The surface covered by this nanobody (VHH), on an archaeal GYD domain-containing protein, is made up of strands, adjoining loops and neighbouring parts of helices. It presents a mixture of nonpolar side chains, glutamates and exposed backbone. All structures and binding effects described here were computed, and experiments would be required to confirm them.

Target sequence: MLFVSQLRVMPGQLDEATRLFKRPRLPNNVMVHEFFALFGKPDAIVIFEAPDASTAADFVTQFSHVAETITSLALPIEELKWTSPA

Starting nanobody: QVQLVEYGGGSVQAGGYLRLSCVASGSSFSSYIFGWYRQAPGKERELVASIANGAFINYADSVKGRFTISRDNAKNTVYLQMNSLKPEDTAVYYCAAMEKFKDKWSYWGQGTQVTVSS

Structure prediction before any mutation:
């Protein structure tokens, strides 16, 4: 399953957040596809793969002391089938 | 599209070491996440290690501290350094690639045999 997390660094946490974003802990079966710093808001985006929501949460909560996070389930656009009639 | 060829398999004694290489040919090495899988006789294929870039590496618990995955973008090559080998590491090792922003391992090498004797 693919996820996109938006990260907004908390006031005063930029140095620690930067170190953590560059070398996060990866739970088993989590694969980071890309991790971008943005020159706007949010401060960073991470695109990652995890087998379930529990594992995705395990990955994202490591950032909770340095950043506010918004995490969305993502689907490659070519796999989207929500408009198919039965 | 990418084609993958594994090198460096062989037989070693327990406690020994091997270094596997996976040479990728085709377009855009940087567009892929790479992984090493292994399959022992009678077992399911399991992910051993994966690497998206030098900072985003995952290992199976059974190999943490003993195996190191790396990639050299200039040589289009992924490596697996295997230290402190155990008989339980005996398997066919496969290099695999996934396109970034996909969720499927679409490209596989032919596999290379690793045999660890007690």

Residues are numbered sequentially along each chain, without an antibody numbering scheme. In the starting model, the binder's CDR2 loop lay along the target between P24 and F35, CDR1 met target H33, and CDR3 reached across target E34, E49 and E78. Each round mutated the working design, meaning the best so far, and was compared with it.

## Round 1: I33->Q

Binder I33, in CDR1, rested against target H33. Its mutation to glutamine was predicted to weaken binding greatly and was discarded. The variant could not be placed reliably on the target. A compact, branched hydrocarbon probably suited the histidine ring better than a flexible amide, which is costly to bury without hydrogen-bond partners.

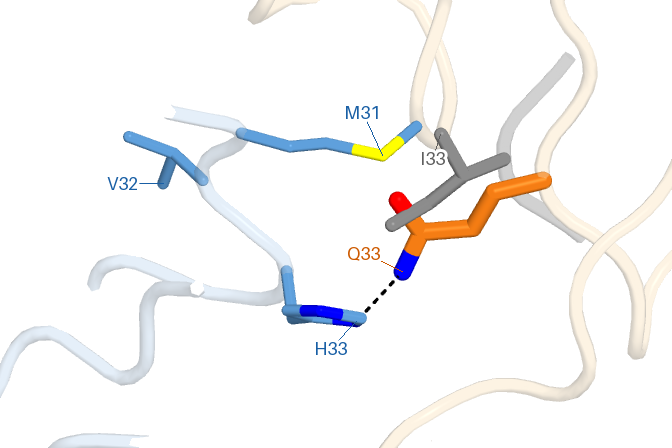
I33->Q, with the old side chain in gray, the new one in orange, and target M31, V32 and H33 in blue. Throughout, dashed lines are the polar contacts of just the one model drawn; the text follows the consensus of the predictions, so the two can differ.

## Round 2: K100->L

In CDR3, K100 lay against target E34 and formed a salt bridge with it. Leucine was predicted to be strongly deleterious, and lysine stayed. No dependable binding geometry emerged. Leucine offers nonpolar contact but no charge, so loss of the pairing with E34 was a likely cause.

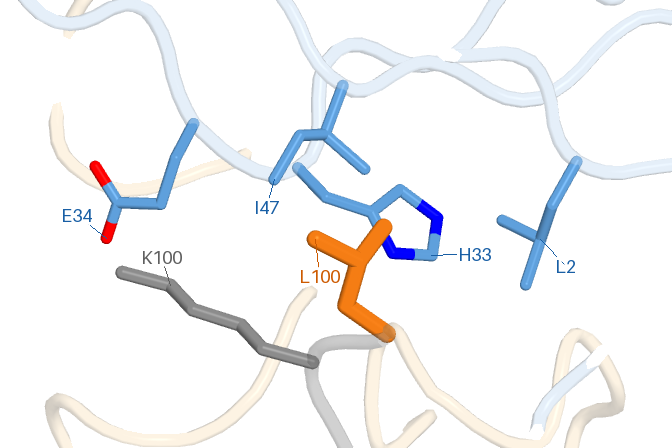
K100->L laid onto the earlier design's pose, near target L2, H33, E34 and I47.

## Round 3: A55->G/N58->D/Y59->S/D103->Y

Binder N58 hydrogen-bonded to the backbone of target P27 and V30, A55 and Y59 grazed target K22 and N28 respectively, and D103 sat near the like-charged target E79. Together the mutations were predicted to weaken binding severely and were rejected. The complex was left poorly defined. Aspartate at 58 lacks asparagine's side-chain hydrogen-bond donor, a plausible liability, although no mutation was isolated.

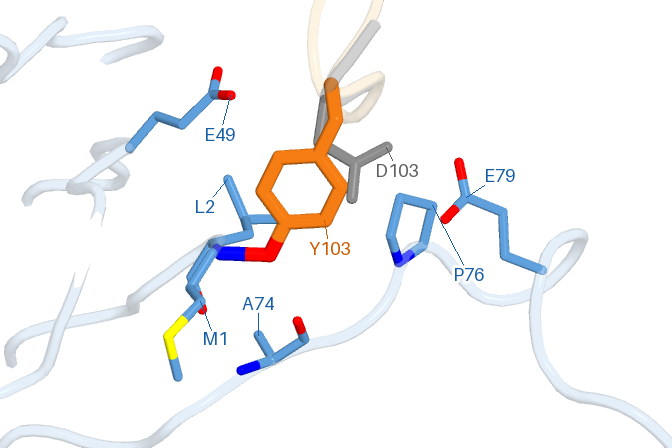
D103->Y among target M1, L2, E49, P76 and E79.

## Round 4: K100->R

Arginine replaced the binder lysine that paired with target E34. The mutation was predicted to weaken binding, though less than leucine had, and was not kept. Its placement was also uncertain. The milder loss suggested that positive charge helped, but that lysine's slimmer tip fitted better than a broad guanidinium group.

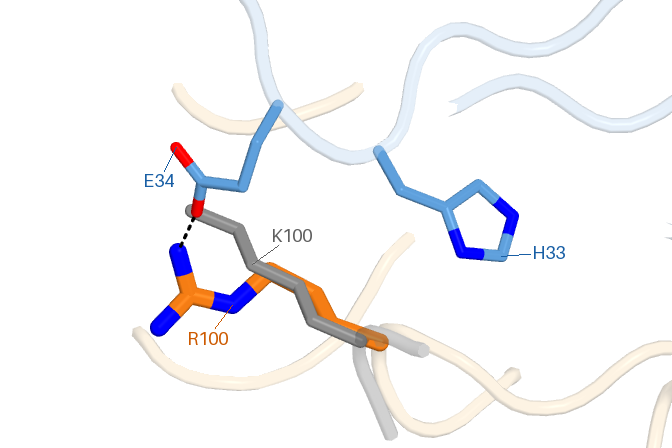
K100->R beside target H33 and E34.

## Round 5: K102->R

Binder K102, in CDR3, made a salt bridge with target E78. Arginine here was predicted to be neutral, leaving the working design unchanged. It preserved the bridge and also leaned on target P76, a contact that apparently added little.

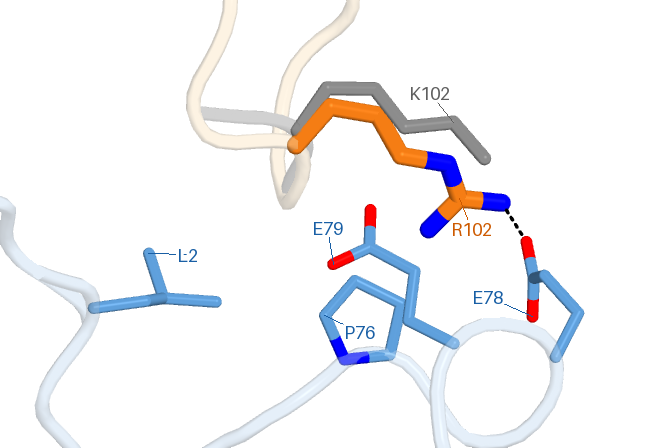
K102->R with target L2, P76, E78 and E79.

## Round 6: I33->N/M98->L/W105->S

Binder I33, M98 and W105 contacted target H33, E49 and M31, respectively. The combination was predicted to be highly deleterious and was dropped. It yielded no trustworthy model of the complex. A polar amide at 33 echoed round 1 and might have been enough to explain the loss, but the other mutations could have contributed.

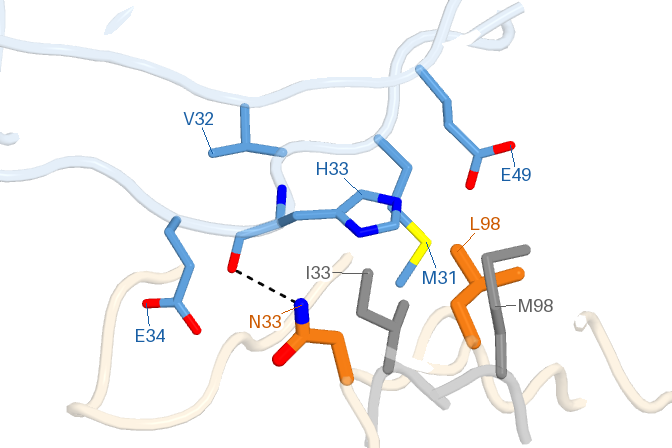
I33->N and M98->L near target M31, H33, E34 and E49.

## Round 7: N58->D/K100->M/F101->H/W105->N

Binder N58 bonded to the backbone of target P27 and V30, K100 paired with target E34, and W105 covered target M31. Binder F101 nestled against target H33, E34 and I47, with a backbone hydrogen bond to H33. A large weakening of binding was predicted, and the set was discarded. Without a credible bound arrangement, the cause could only be inferred: a hydrogen-bond donor, a positive charge and much nonpolar surface had disappeared at once.

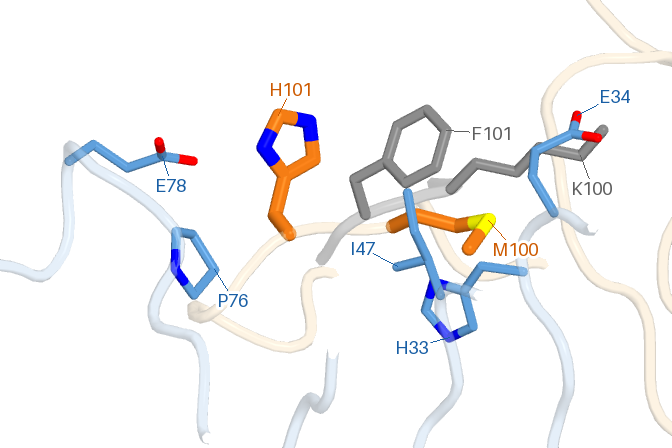
F101->H and K100->M superposed on the earlier design's pose, with target H33, E34 and I47.

## Round 8: A52->N

A52, in CDR2, only brushed target V32. Asparagine was predicted to leave binding essentially unchanged and was not adopted. It did form a hydrogen bond to the V32 backbone, but the gain may have been offset by the cost of removing water from the amide.

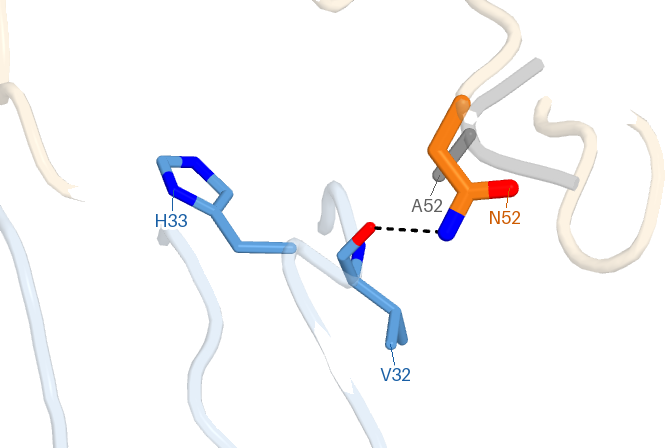
A52->N next to target V32 and H33.

## Round 9: A52->N/F56->Y/M98->R/D103->P

Binder A52 skimmed target V32, and F56 occupied a nonpolar patch formed by target P24, L26, V32 and F35. In CDR3, M98 touched target E49 and D103 lay near target E79. The set was predicted to be neutral and was not carried forward.

N52 hydrogen-bonded to the target backbone at V32 and H33, and Y56 did so at F21 while losing contact with L26. R98 formed a salt bridge with E49, and P103 made only glancing contacts. These favorable-looking interactions did not explain the absence of a gain.

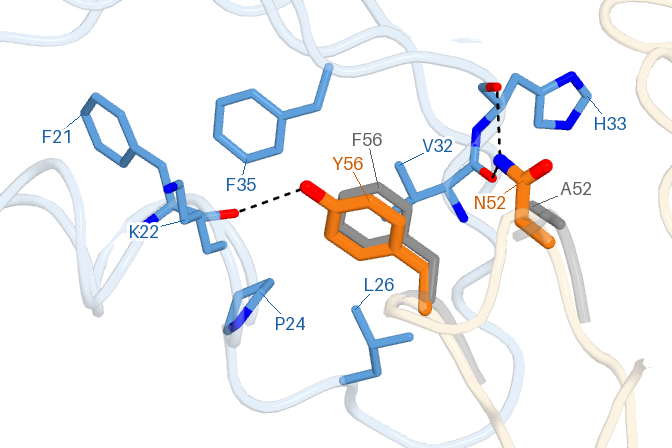
F56->Y and A52->N with target F21, P24, L26, V32, H33 and F35.

## Round 10: W105->R

The indole of binder W105 lay on target M31. Arginine was predicted to have little effect on binding, and the working design stood. R105 made no persistent target contact, while binder framework residue L47 came against M31. The tryptophan thus seemed dispensable, perhaps because other residues could cover the methionine.

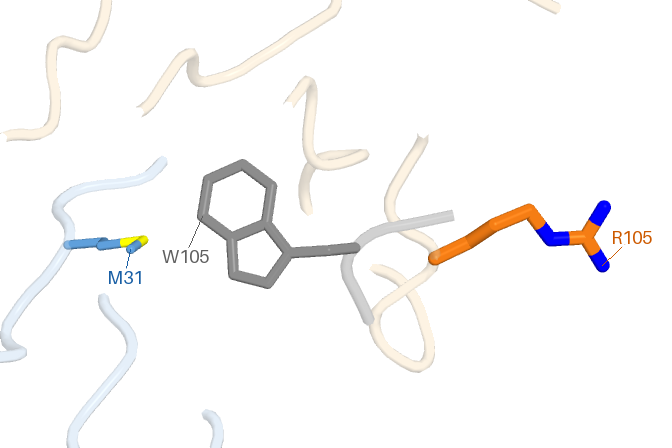
W105->R and target M31.

## Round 11: K100->N/K102->N/D103->I

Binder K100 and K102 formed salt bridges with target E34 and E78, respectively, and D103 was close to target E79. The mutations were predicted to weaken binding sharply and were rejected. The variant had no well-supported position on the target. Removing positive charge opposite an acidic surface was a likely cause, and the earlier single mutations made K100 the main suspect.

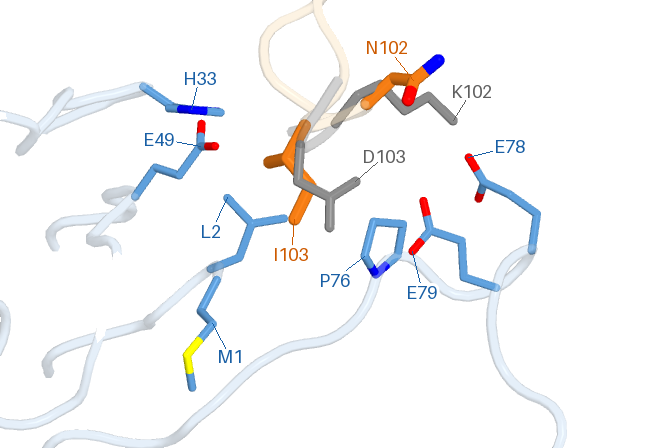
D103->I and K102->N laid onto the earlier design's pose, near target M1, E49, E78 and E79.

## Round 12: S50->R/A52->N/G54->Q

Within CDR2, S50 touched target M31, A52 grazed target V32, and G54 had no lasting contact. This combination was predicted to strengthen binding and became the working design.

R50 kept the M31 contact and hydrogen-bonded to the backbone of target N28 and V30. N52 bonded to the backbone of V32 and H33, and Q54 to that of target F35 while resting on target E34. The longer polar side chains probably helped by engaging a whole stretch of exposed main chain. Since A52->N alone had been neutral, the gain appeared to require at least one of its companions.

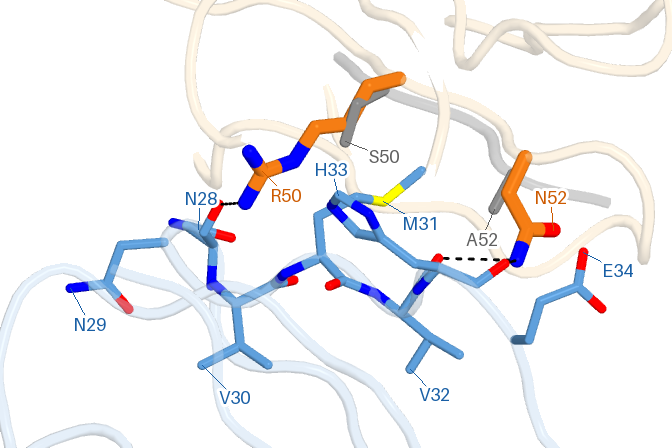
S50->R and A52->N along target residues N28 to E34.

## Round 13: K102->S

In the new working design, K102 paired with target E78 and E79. Serine was predicted to be neutral and was not retained. It gave up the salt bridges and lay just within reach of target H33 and E49. Ion pairs open to water often contribute little, which may explain this tolerance.

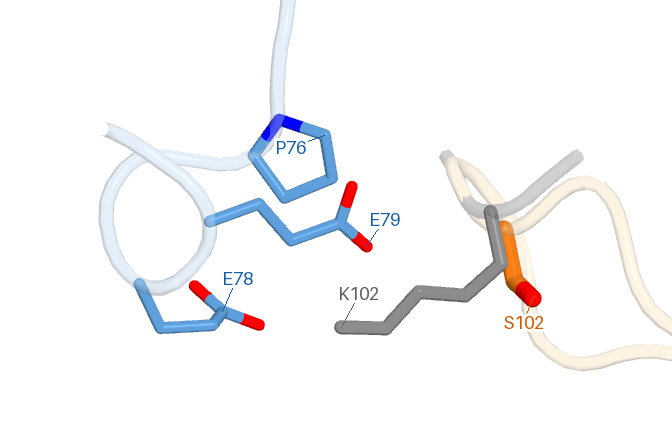
K102->S near target P76, E78 and E79.

## Round 14: M98->R

Binder M98 lay against target E49. No appreciable change in binding was predicted for arginine, so methionine remained. R98 formed a salt bridge with E49 and contacted target M31, but binder Q54 lost its packing against target E34. The gains and the loss may have cancelled.

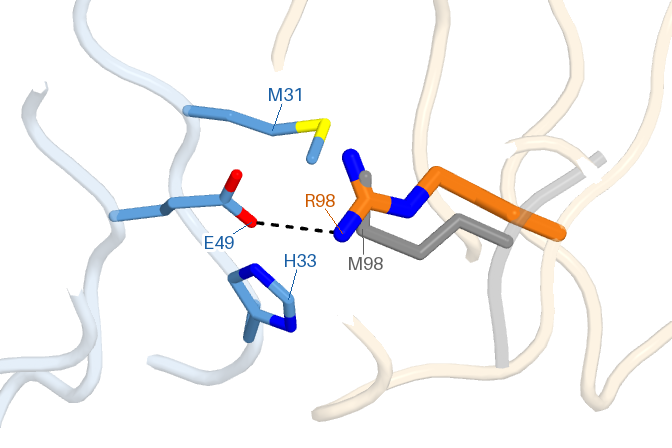
M98->R with target M31, H33 and E49.

## Round 15: F56->Y/Y59->L/K102->S/W105->R

Binder F56 sat among target P24, L26, V32 and F35, Y59 brushed target N28, and K102 paired with target E78 and E79. W105 by now had no consistent contact. The set was predicted to be beneficial and was carried forward whole.

Y56 stayed against P24, V32 and F35 and added a hydrogen bond to the backbone of target F21. L59 and S102 made marginal contacts, and R105 none that lasted. Elsewhere, binder N52 met target M31, Q54 hydrogen-bonded to target E34, and D103 bonded to the backbone of target M1. Binder N58 lost its bond to target V30, and K100 its packing against E34. The tyrosine hydroxyl offered a plausible explanation, but F56->Y, K102->S and W105->R had each appeared in neutral variants, so no single mutation could be credited.

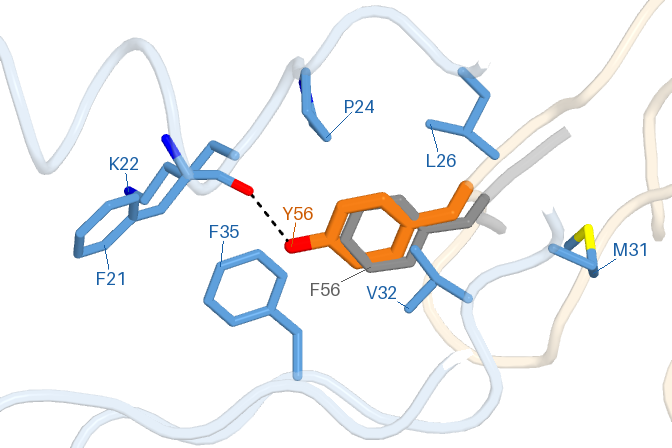
F56->Y among target F21, P24, L26, V32 and F35.

## Round 16: D103->V

Binder D103 hydrogen-bonded to the backbone of target M1 and abutted target E49. Valine was predicted to be neutral, and aspartate was kept. V103 had no sustained contact, and a salt bridge between binder K104 and target E79 also disappeared. These interactions seemed to contribute little overall.

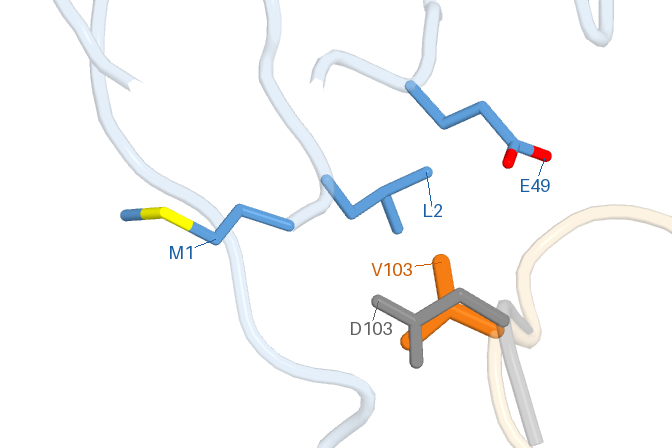
D103->V beside target M1, L2 and E49.

## Round 17: I33->V/I51->V/Y56->W/I57->W

Binder I33 contacted target M31 and H33, while I51 and I57 skimmed target M31 and L26, respectively. Y56 bonded to the target F21 backbone from its nonpolar patch. These mutations were predicted to weaken binding and were set aside.

V33 no longer reached H33. W56 stayed on the patch and touched target K22 but lost the F21 bond, while V51 and W57 made only light contacts. Binder Q54 lost its packing on target E34 and its bond to target F35, and N58 traded a backbone bond at target L26 for one at V30. A shorter residue at 33 and bulkier rings in CDR2 may both have worsened the fit.

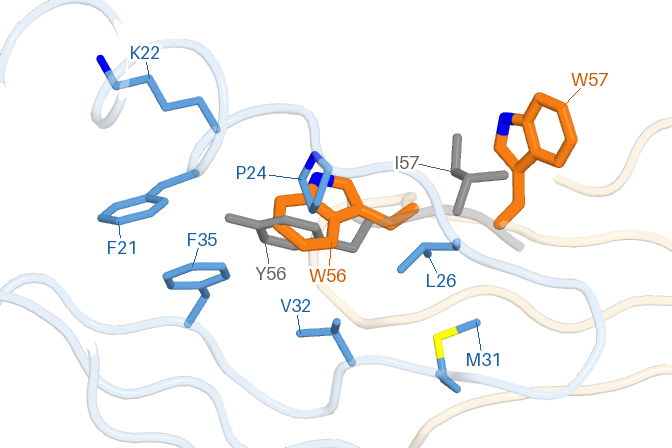
Y56->W and I57->W with target F21, K22, P24, L26, M31 and F35.

## Round 18: M98->R

Binder M98, still against target E49, was mutated to arginine in the background established in round 15. Here the mutation was predicted to strengthen binding, and it was kept.

R98 again paired with E49 and lay against target M31. Binder R50 gave up its own salt bridge with E49 and bonded to the backbone of target N28, while L47 gained contact with N28 and Y56 with target L26. Binder N52 lost its M31 contact, and N58 its bond to L26. R98 may have freed R50 by taking over E49. Unlike in round 14, Q54 lost no packing, which also suggested that the benefit depended on the surrounding residues.

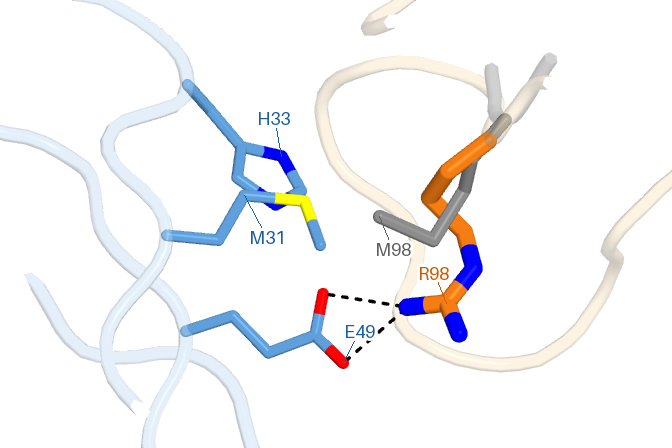
M98->R amid target M31, H33 and E49.

## The resulting design

The best design carried S50->R/A52->N/G54->Q/F56->Y/Y59->L/M98->R/K102->S/W105->R. It was predicted to bind far better than the starting nanobody, with moderate confidence in the modelled interface.

Final sequence: QVQLVEYGGGSVQAGGYLRLSCVASGSSFSSYIFGWYRQAPGKERELVARINNQAYINLADSVKGRFTISRDNAKNTVYLQMNSLKPEDTAVYYCAAREKFSDKRSYWGQGTQVTVSS

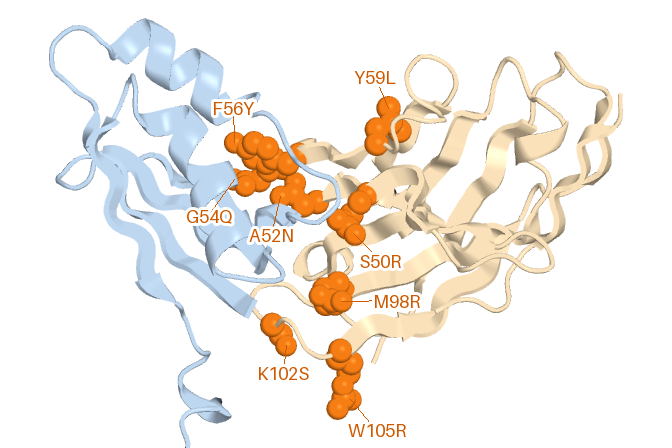
The whole final complex, with the target in pale blue, the binder in pale orange and side chains that differ from the start as orange spheres.

## What the predictions favor

The predictions favored a CDR2 whose polar side chains hydrogen-bond to the target backbone between P27 and F35, as R50, N52, Q54 and N58 did. Beside them, tyrosine at binder position 56 covered target P24, L26, V32 and F35 while bonding to the F21 backbone. The CDR2 gains came in groups, so individual shares remained unresolved.

Around target H33 and E34, the models preferred isoleucine at binder position 33 and lysine at 100, the clearest requirements from single mutations. Binder F101 supplied aromatic packing there, although it was never mutated alone. Arginine at 98 complemented target E49, but helped only after other positions had changed. Binder positions 102, 103 and 105 tolerated quite different side chains.

The predictions argued against a polar amide at 33 and against replacing K100, even with arginine. On the weaker evidence of combined mutations, they also discouraged aspartate at 58, histidine at 101, a shorter side chain at 33 and tryptophans at 56 and 57.